Reading a minibinder's interface, swap by swap

The target is coenzyme PQQ synthesis protein C from Coxiella burnetii: MKQKITNHFTSPTMMEPLVDTTSTADDFFEKLEKETIEIVMETPLIYQFDRLNDKQLQIFAQQFYYYGYHFPRFLGIIIWRSFDDKIRSSVASNLIDELGIISSENIDPEQSHINVFIQFAKAVGLNEADLKNSCPRDYTRETLNKIENLLVHAPFMEAMGCMSPGLENALSHYSYNIYKGLQNQHRFTEESLYHFKLHSVLDKEHGNNLKQSLLPHLKESKINRELLRKGALTAAKAQRDFFNGLQKDFSLL

The starting minibinder is: MTREEAREKVAELMDEVFELAQDFYDIDLYASPDEVTPEEKEEARQIAASYVSILPKLYKLLNAL

Structure prediction before any mutation:
Amino acid sequence: MKQKITNHFTSPTMMEPLVDTTSTADDFFEKLEKETIEIVMETPLIYQFDRLNDKQLQIFAQQFYYYGYHFPRFLGIIIWRSFDDKIRSSVASNLIDELGIISSENIDPEQSHINVFIQFAKAVGLNEADLKNSCPRDYTRETLNKIENLLVHAPFMEAMGCMSPGLENALSHYSYNIYKGLQNQHRFTEESLYHFKLHSVLDKEHGNNLKQSLLPHLKESKINRELLRKGALTAAKAQRDFFNGLQKDFSLL
Amino acid sequence: MTREEAREKVAELMDEVFELAQDFYDIDLYASPDEVTPEEKEEARQIAASYVSILPKLYKLLNAL
């Protein structure tokens, strides 16, 4: 019997996990969603916000600001690339919330999610200029570049996987932990924590809207399931790397 | 009612709305499929979304007070 040395490096089990094609599209998406959440939520920092000091929270706010600032652009990339009306409508409805648009006749810029986040930054001693003039750290730049490159250049269903379940679904979970951790410091107003409170529930809605628009494209397409999974896992690992980078920064203080 | 008492009331309402949204999303996410149908889960999701839609309005009122 021949030795399998070359099979160790070229075996299908060494390349990528097999995509489940025997389940419903809904079951596939829910399994992938759980997997992406687990990757991000295993980062220790997410459970430590109850003990972060002002200097650590200032670094967090300065780095996370770039996420909030660019997120509407990420949604815009998907809208521009989409030829499916249901996908476009679902992404657009999420973008409306991000920009503080209540209706065409009622636009409230103070409720744009970036302006809501700035209220948290102020509560930890930063002003808006401190955020805008900050420099993204290597881990911030790498995460944002990876996400944007995926959204612009990858096959469309891989870009969609980056957005949902990759980015949207984990956001609600870590936002909840951040919110509760900061609340347990007993020194922040609810106004200052609203960004995290809102995202802990709103992005469940955003994730479901995107999921429903994607299910028809996943129903009988092994290729679309593989692409969606690839994008979702890449985005989850990028978010994990962002939080791990923050943790390393906090240890250097 | 004073302005500060009104602020406290609005903050309490925000917490109640937040908890209700979470409770209805928990039905959608964690209820056994043997006990809660997909249609009933969709109803829970829609109720949760209705509660979430109130949060921006309460936040605006809180900031105005």

The site is mostly helical, and the binder meets it with two helices. Target residues Tyr176, Tyr194, Leu198 and Val201 offer surfaces to pack against, amid charged residues such as Lys197, Lys204 and Glu205. Residues numbered above 65 always belong to the target, and the rest named here to the binder. Nothing here is measured: every structure and outcome is a computed prediction. Each mutant is made from, and compared with, the best design so far, called the incumbent.

1. What do L55I and P56W do to the interaction with the target? Prediction: They loosen it. On binder helix 2, Leu55 rests against target Leu198, and the backbone of Pro56 hydrogen-bonds to Gln111. The mutant has no reliable placement, so neither swap can be singled out. The starting design remains the incumbent.

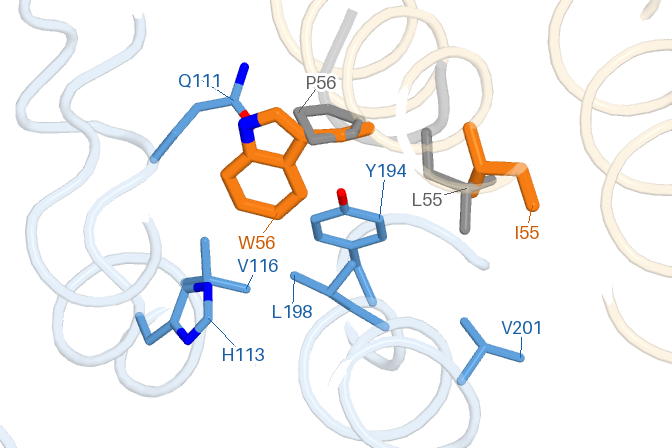
P56W and L55I laid onto the earlier pose near target Gln111, Tyr194 and Leu198, with old side chains gray, new ones orange and target residues blue. Dashes in these pictures mark polar contacts in a single prediction; the text counts only contacts that most of the models share.

2. Does the Q22H, P56K mutant bind less or more avidly than the incumbent? Prediction: More avidly. On helix 1, His22 packs against target Tyr176, replacing the glutamine's contacts with Val201 and Lys204. Lys56 gives up the backbone bond to Gln111, but its long side chain lies against Leu198 and forms a salt bridge with Asp97. Either swap could be responsible, and both carry forward.

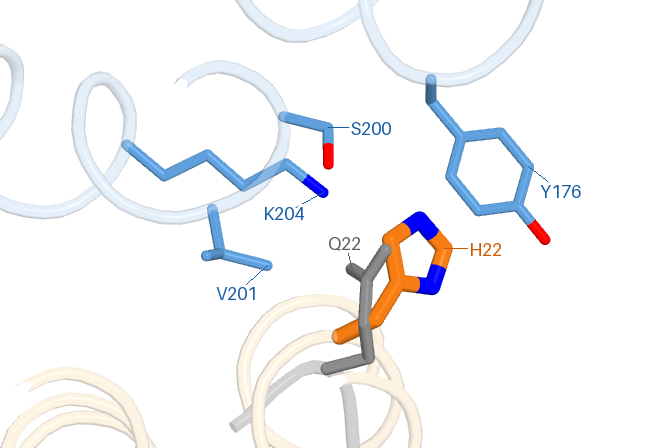
Q22H beside target Tyr176, Ser200, Val201 and Lys204.

3. Would you expect M14W with R45S to loosen the binder's hold? Prediction: Yes, it loosens. In the incumbent, Met14 on helix 1 meets target Tyr194, and Arg45 on helix 2 meets Asn208. Tryptophan may be too bulky or serine too short, but the mutant's pose is too uncertain to tell. Both are dropped.

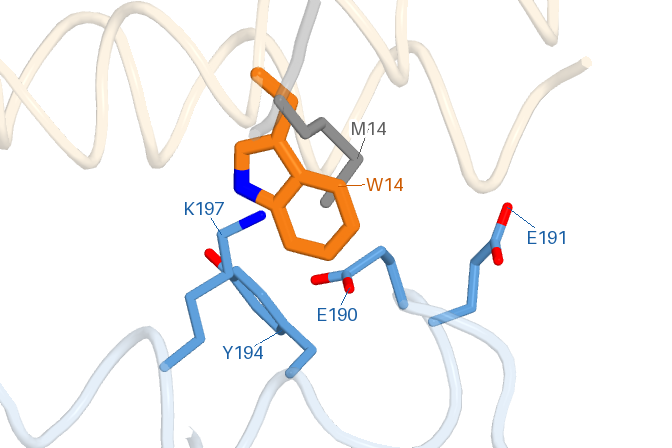
M14W beside target Glu190, Glu191, Tyr194 and Lys197.

4. What does K56L do to the interaction? Prediction: It loosens it greatly. Leucine cannot reproduce the lysine's salt bridge to target Asp97, and the binder no longer docks convincingly. Presumably leucine offers too little packing to make up the loss. Lys56 stays.

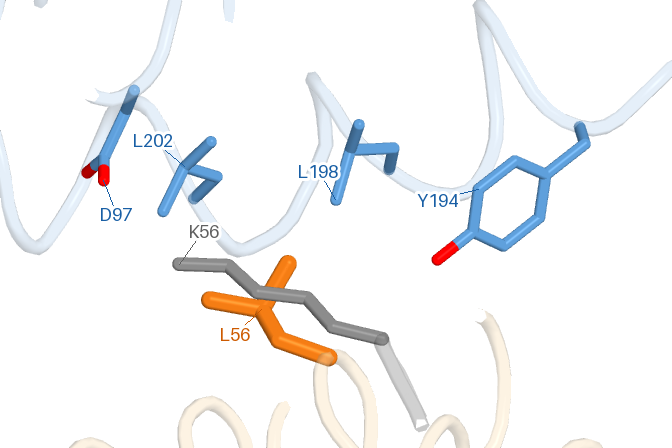
K56L beside target Asp97, Tyr194 and Leu198.

5. Does the D15G, Y25D mutant bind less or more avidly? Prediction: Far less avidly. Asp15 pairs with target Lys197 and hydrogen-bonds to Tyr179, while Tyr25 covers Val201, Lys204 and Glu205. Glycine may destabilize helix 1, and Asp25 could repel Glu205, but no dependable pose emerges to test either idea. Neither is kept.

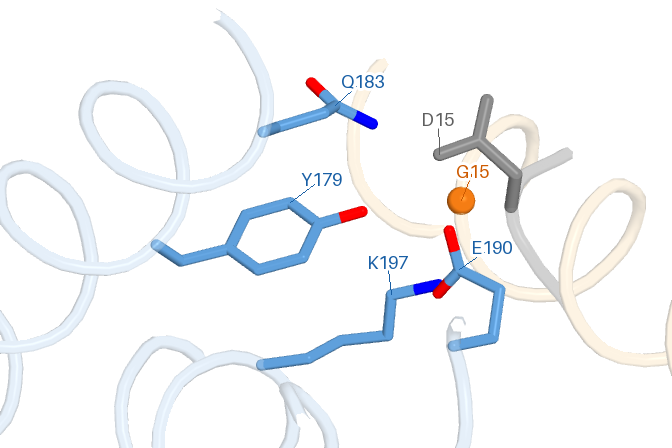
D15G laid onto the earlier pose near target Tyr179, Glu190 and Lys197.

6. Would you expect F18W to loosen the hold? Prediction: No, it tightens it greatly. Like phenylalanine, Trp18 nestles among target Tyr176, Tyr179, Lys197 and Val201, but it adds hydrogen bonds to Ser200 and the Lys197 backbone. One turn along helix 1, His22 gains hydrogen bonds to Ser200 and Lys204. The indole NH, a donor that phenylalanine lacks, probably suits this partly polar pocket. Trp18 carries forward.

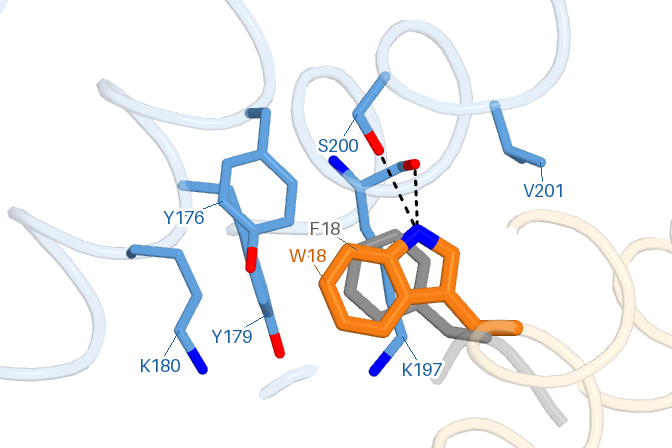
F18W among target Tyr176, Tyr179, Lys197, Ser200 and Val201.

7. What do D28Y and A49K do to the interaction? Prediction: They tighten it greatly. Tyr28, on helix 1, hydrogen-bonds to target Asn208 as aspartate does, and packs against it too. On helix 2, Ala49 only grazes Glu205, whereas Lys49 lies along it and forms a salt bridge, as Arg45 now does. The credit cannot be divided, and both join the incumbent.

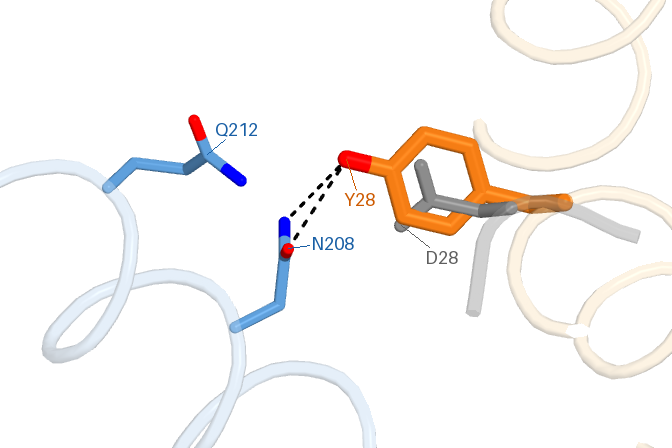
D28Y beside target Asn208 and Gln212.

8. Does the W18F, K56I mutant bind less or more avidly? Prediction: Far less avidly. Phe18 still fills its pocket, but the hydrogen bonds of both Trp18 and His22 disappear. Ile56 keeps contact with target Leu198 and loses the bridge to Asp97. Both losses plausibly count, and the incumbent stands.

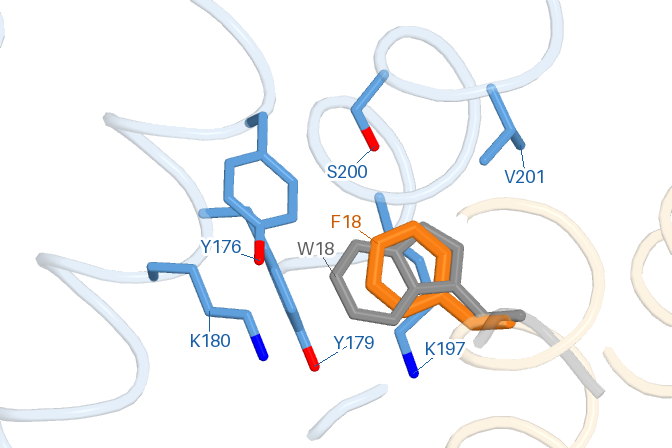
W18F among target Tyr176, Tyr179, Lys197 and Ser200.

9. Would you expect D26E to loosen the hold? Prediction: Yes, it loosens. Both acids bridge from helix 1 to target Lys204, so charge is no explanation. With the longer glutamate, however, His22 leaves Ser200 and Val201 for Tyr176, which suggests that the extra carbon disturbs the local fit. Asp26 stays.

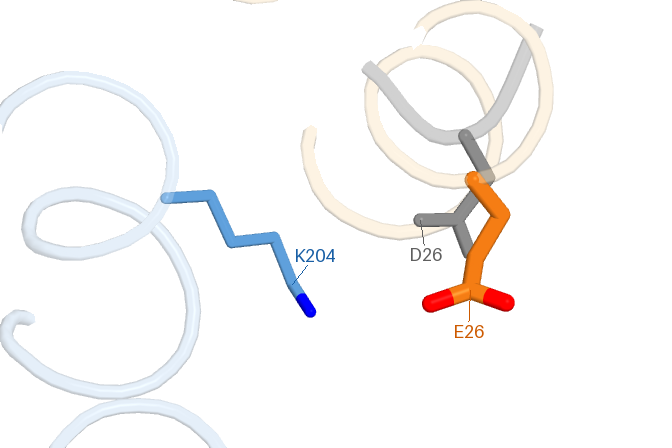
D26E beside target Lys204.

10. What does A11R do to the interaction? Prediction: Nothing notable; the interaction holds. Arg11, on helix 1, keeps the alanine's contact with target Glu190 and adds a salt bridge to Glu191. The contacts do not explain why this brings no gain. Ala11 is retained.

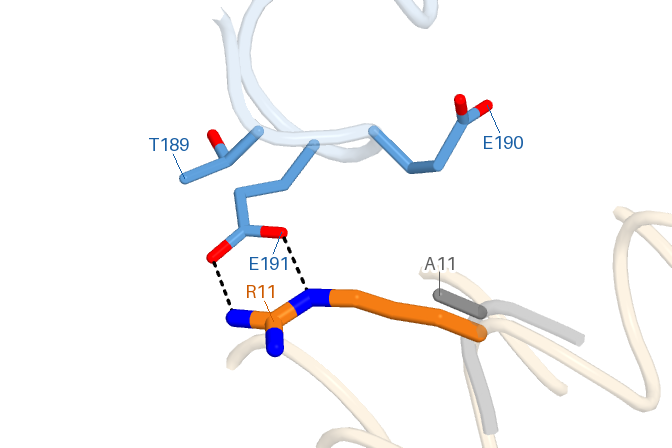
A11R beside target Thr189, Glu190 and Glu191.

11. Does the K56I, Y59L mutant bind less or more avidly? Prediction: Far less avidly. Ile56 loses target Asp97 and merely brushes Gln111, Tyr194 and Leu198. Leu59 still meets Glu191 and Tyr194, but misses Gln111 and Val116, which the tyrosine reaches. Together these shorter side chains seem to leave helix 2 poorly seated, and both are discarded.

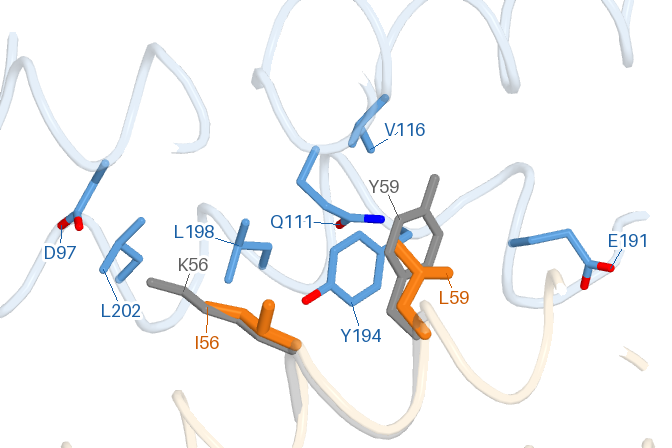
Y59L and K56I near target Asp97, Gln111, Val116, Tyr194 and Leu198.

12. Would you expect K60E to loosen the hold? Prediction: No, the hold is essentially unchanged. Lys60, late in helix 2, pairs with Asp108 in a target loop, whereas Glu60 only skims Gln111. That bridge apparently contributes little, perhaps because loops are often mobile and wet. The incumbent keeps Lys60.

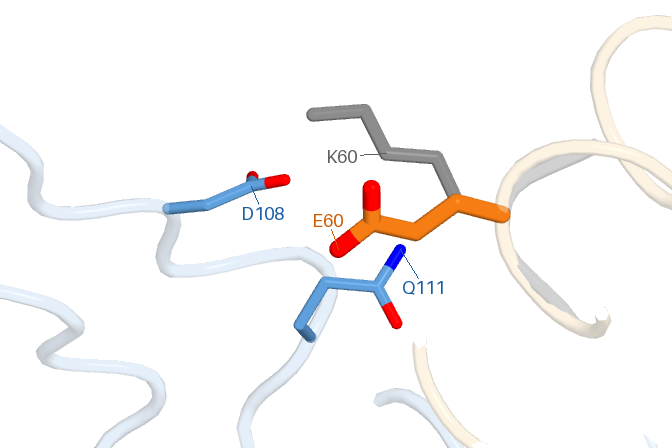
K60E beside target Asp108 and Gln111.

13. What do W18F and Y59L do to the interaction? Prediction: They loosen it greatly. Phe18 again makes no hydrogen bonds, and His22 loses its own to target Ser200 and Lys204. Leu59 touches Gln111 and Tyr194 but not Val116 or Glu191. Mutant 6 suggests that losing Trp18 is costly by itself, so the share due to Y59L is unknown. Neither is kept.

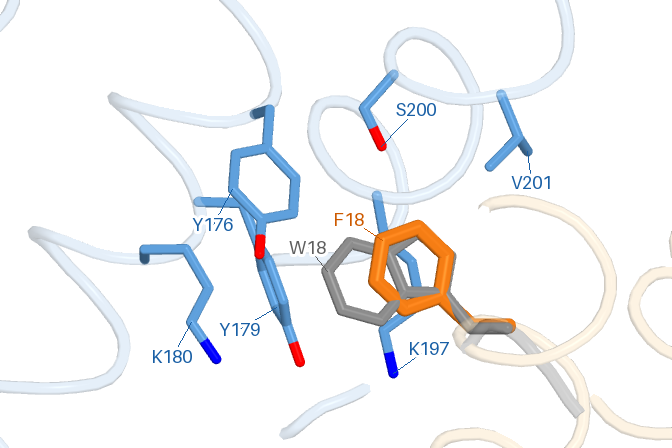
W18F beside target Tyr176, Lys197, Ser200 and Val201.

14. Does the A11G, K49D mutant bind less or more avidly? Prediction: Far less avidly. Asp49 puts a negative charge next to target Glu205, and the bridges from both Lys49 and Arg45 vanish. Repulsion is a likely cause, though Gly11 also loses most of its contact with Glu190 and may weaken helix 1. The incumbent stands.

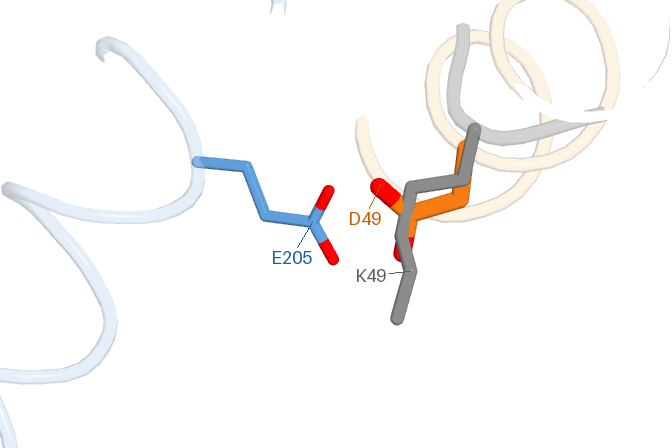
K49D beside target Glu205.

15. Would you expect D26A to loosen the hold? Prediction: Yes, it loosens. Ala26 makes no lasting contact with the target, and Lys204 loses both this salt bridge and its hydrogen bond with His22. Taken with mutant 9, this suggests that aspartate's charge and length both help organize the patch. Asp26 stays.

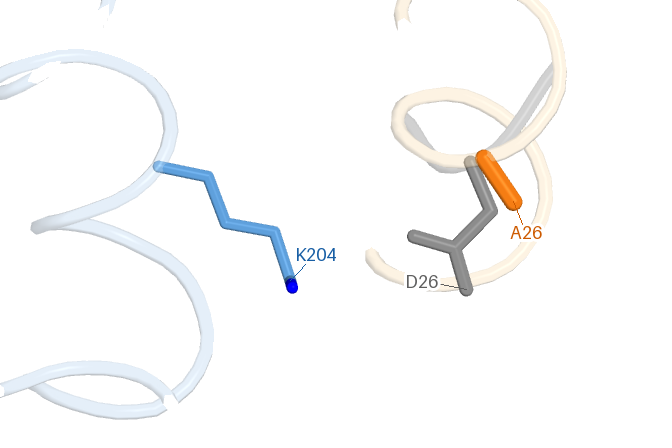
D26A beside target Lys204.

16. What does K56W do to the interaction? Prediction: Nothing notable; the interaction holds. The bridge to target Asp97 goes, but Trp56 spreads over Gln111, His113, Val116, Tyr194 and Leu198, with a backbone hydrogen bond to Tyr194. Broad packing seems to compensate in a way that leucine cannot. Mutant 1 also has Trp56, but with L55I and in a different background. Lys56 is retained.

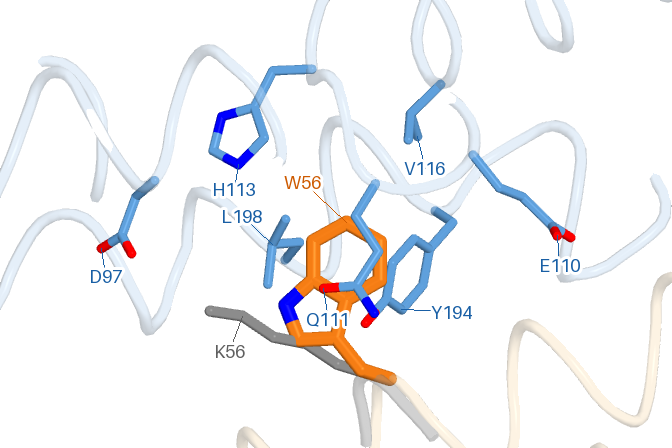
K56W among target Asp97, Gln111, His113, Val116, Tyr194 and Leu198.

17. Does the D26E, R45Y mutant bind less or more avidly? Prediction: Less avidly. Tyr45 trades the arginine's salt bridge with target Glu205 for packing on Glu205 and Asn208, plus a hydrogen bond to Asn208. Glu26 keeps its bridge to Lys204, but His22 again leaves Ser200 and Val201. D26E alone is unfavorable in mutant 9, so the tyrosine need not be at fault. Neither is adopted.

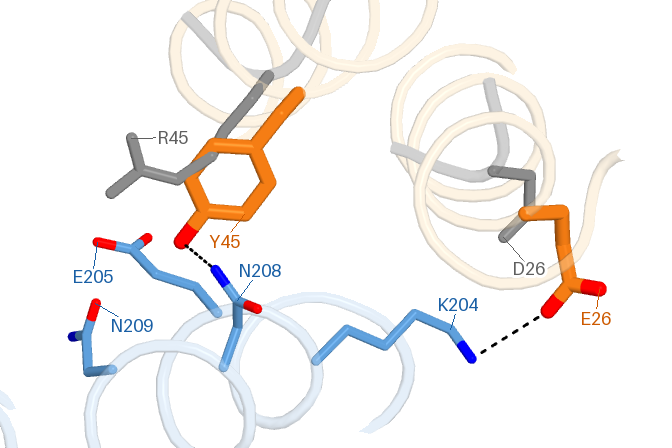
R45Y and D26E near target Lys204, Glu205, Asn208 and Asn209.

The best design overall is mutant 7, which carries F18W, Q22H, D28Y, A49K and P56K. Its interface is modelled with confidence, and it is predicted to bind far more tightly than the starting design.

Its sequence is: MTREEAREKVAELMDEVWELAHDFYDIYLYASPDEVTPEEKEEARQIAKSYVSILKKLYKLLNAL

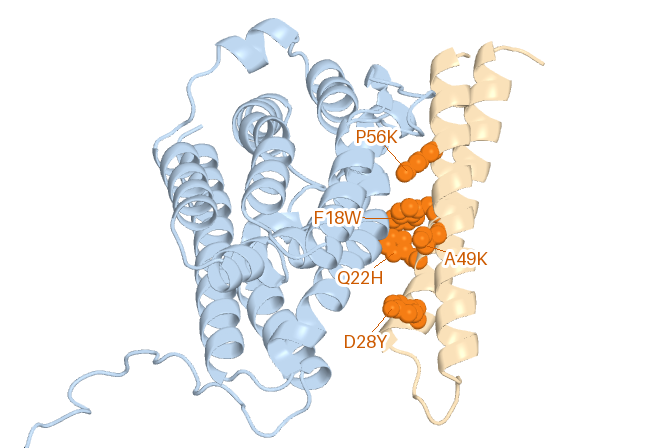
The final complex, with the target pale blue, the binder pale orange and the side chains that differ from the start as orange spheres.

What does this target want from a binder? On helix 1, the predictions favor tryptophan at 18, which both packs and hydrogen-bonds in the pocket of target Tyr176, Tyr179, Lys197 and Ser200. Beside it they favor His22, reaching Ser200 and Lys204, and a short acid at 26, facing Lys204. On helix 2, position 56 suits either a lysine that reaches Asp97 or a tryptophan that covers the surface around Tyr194 and Leu198.

The predictions also favor positive charge at 45 and 49 near Glu205, tyrosine at 28 against Asn208, and keeping Met14, Asp15, Tyr25 and Tyr59, though these are tested only in pairs. They count against phenylalanine at 18, glutamate or alanine at 26 and leucine at 56, and less certainly against isoleucine at 56, an acid beside Glu205 and glycine within helix 1. Salt bridges from positions 11 and 60 make little predicted difference, so a charge pair's value seems to depend on where it sits.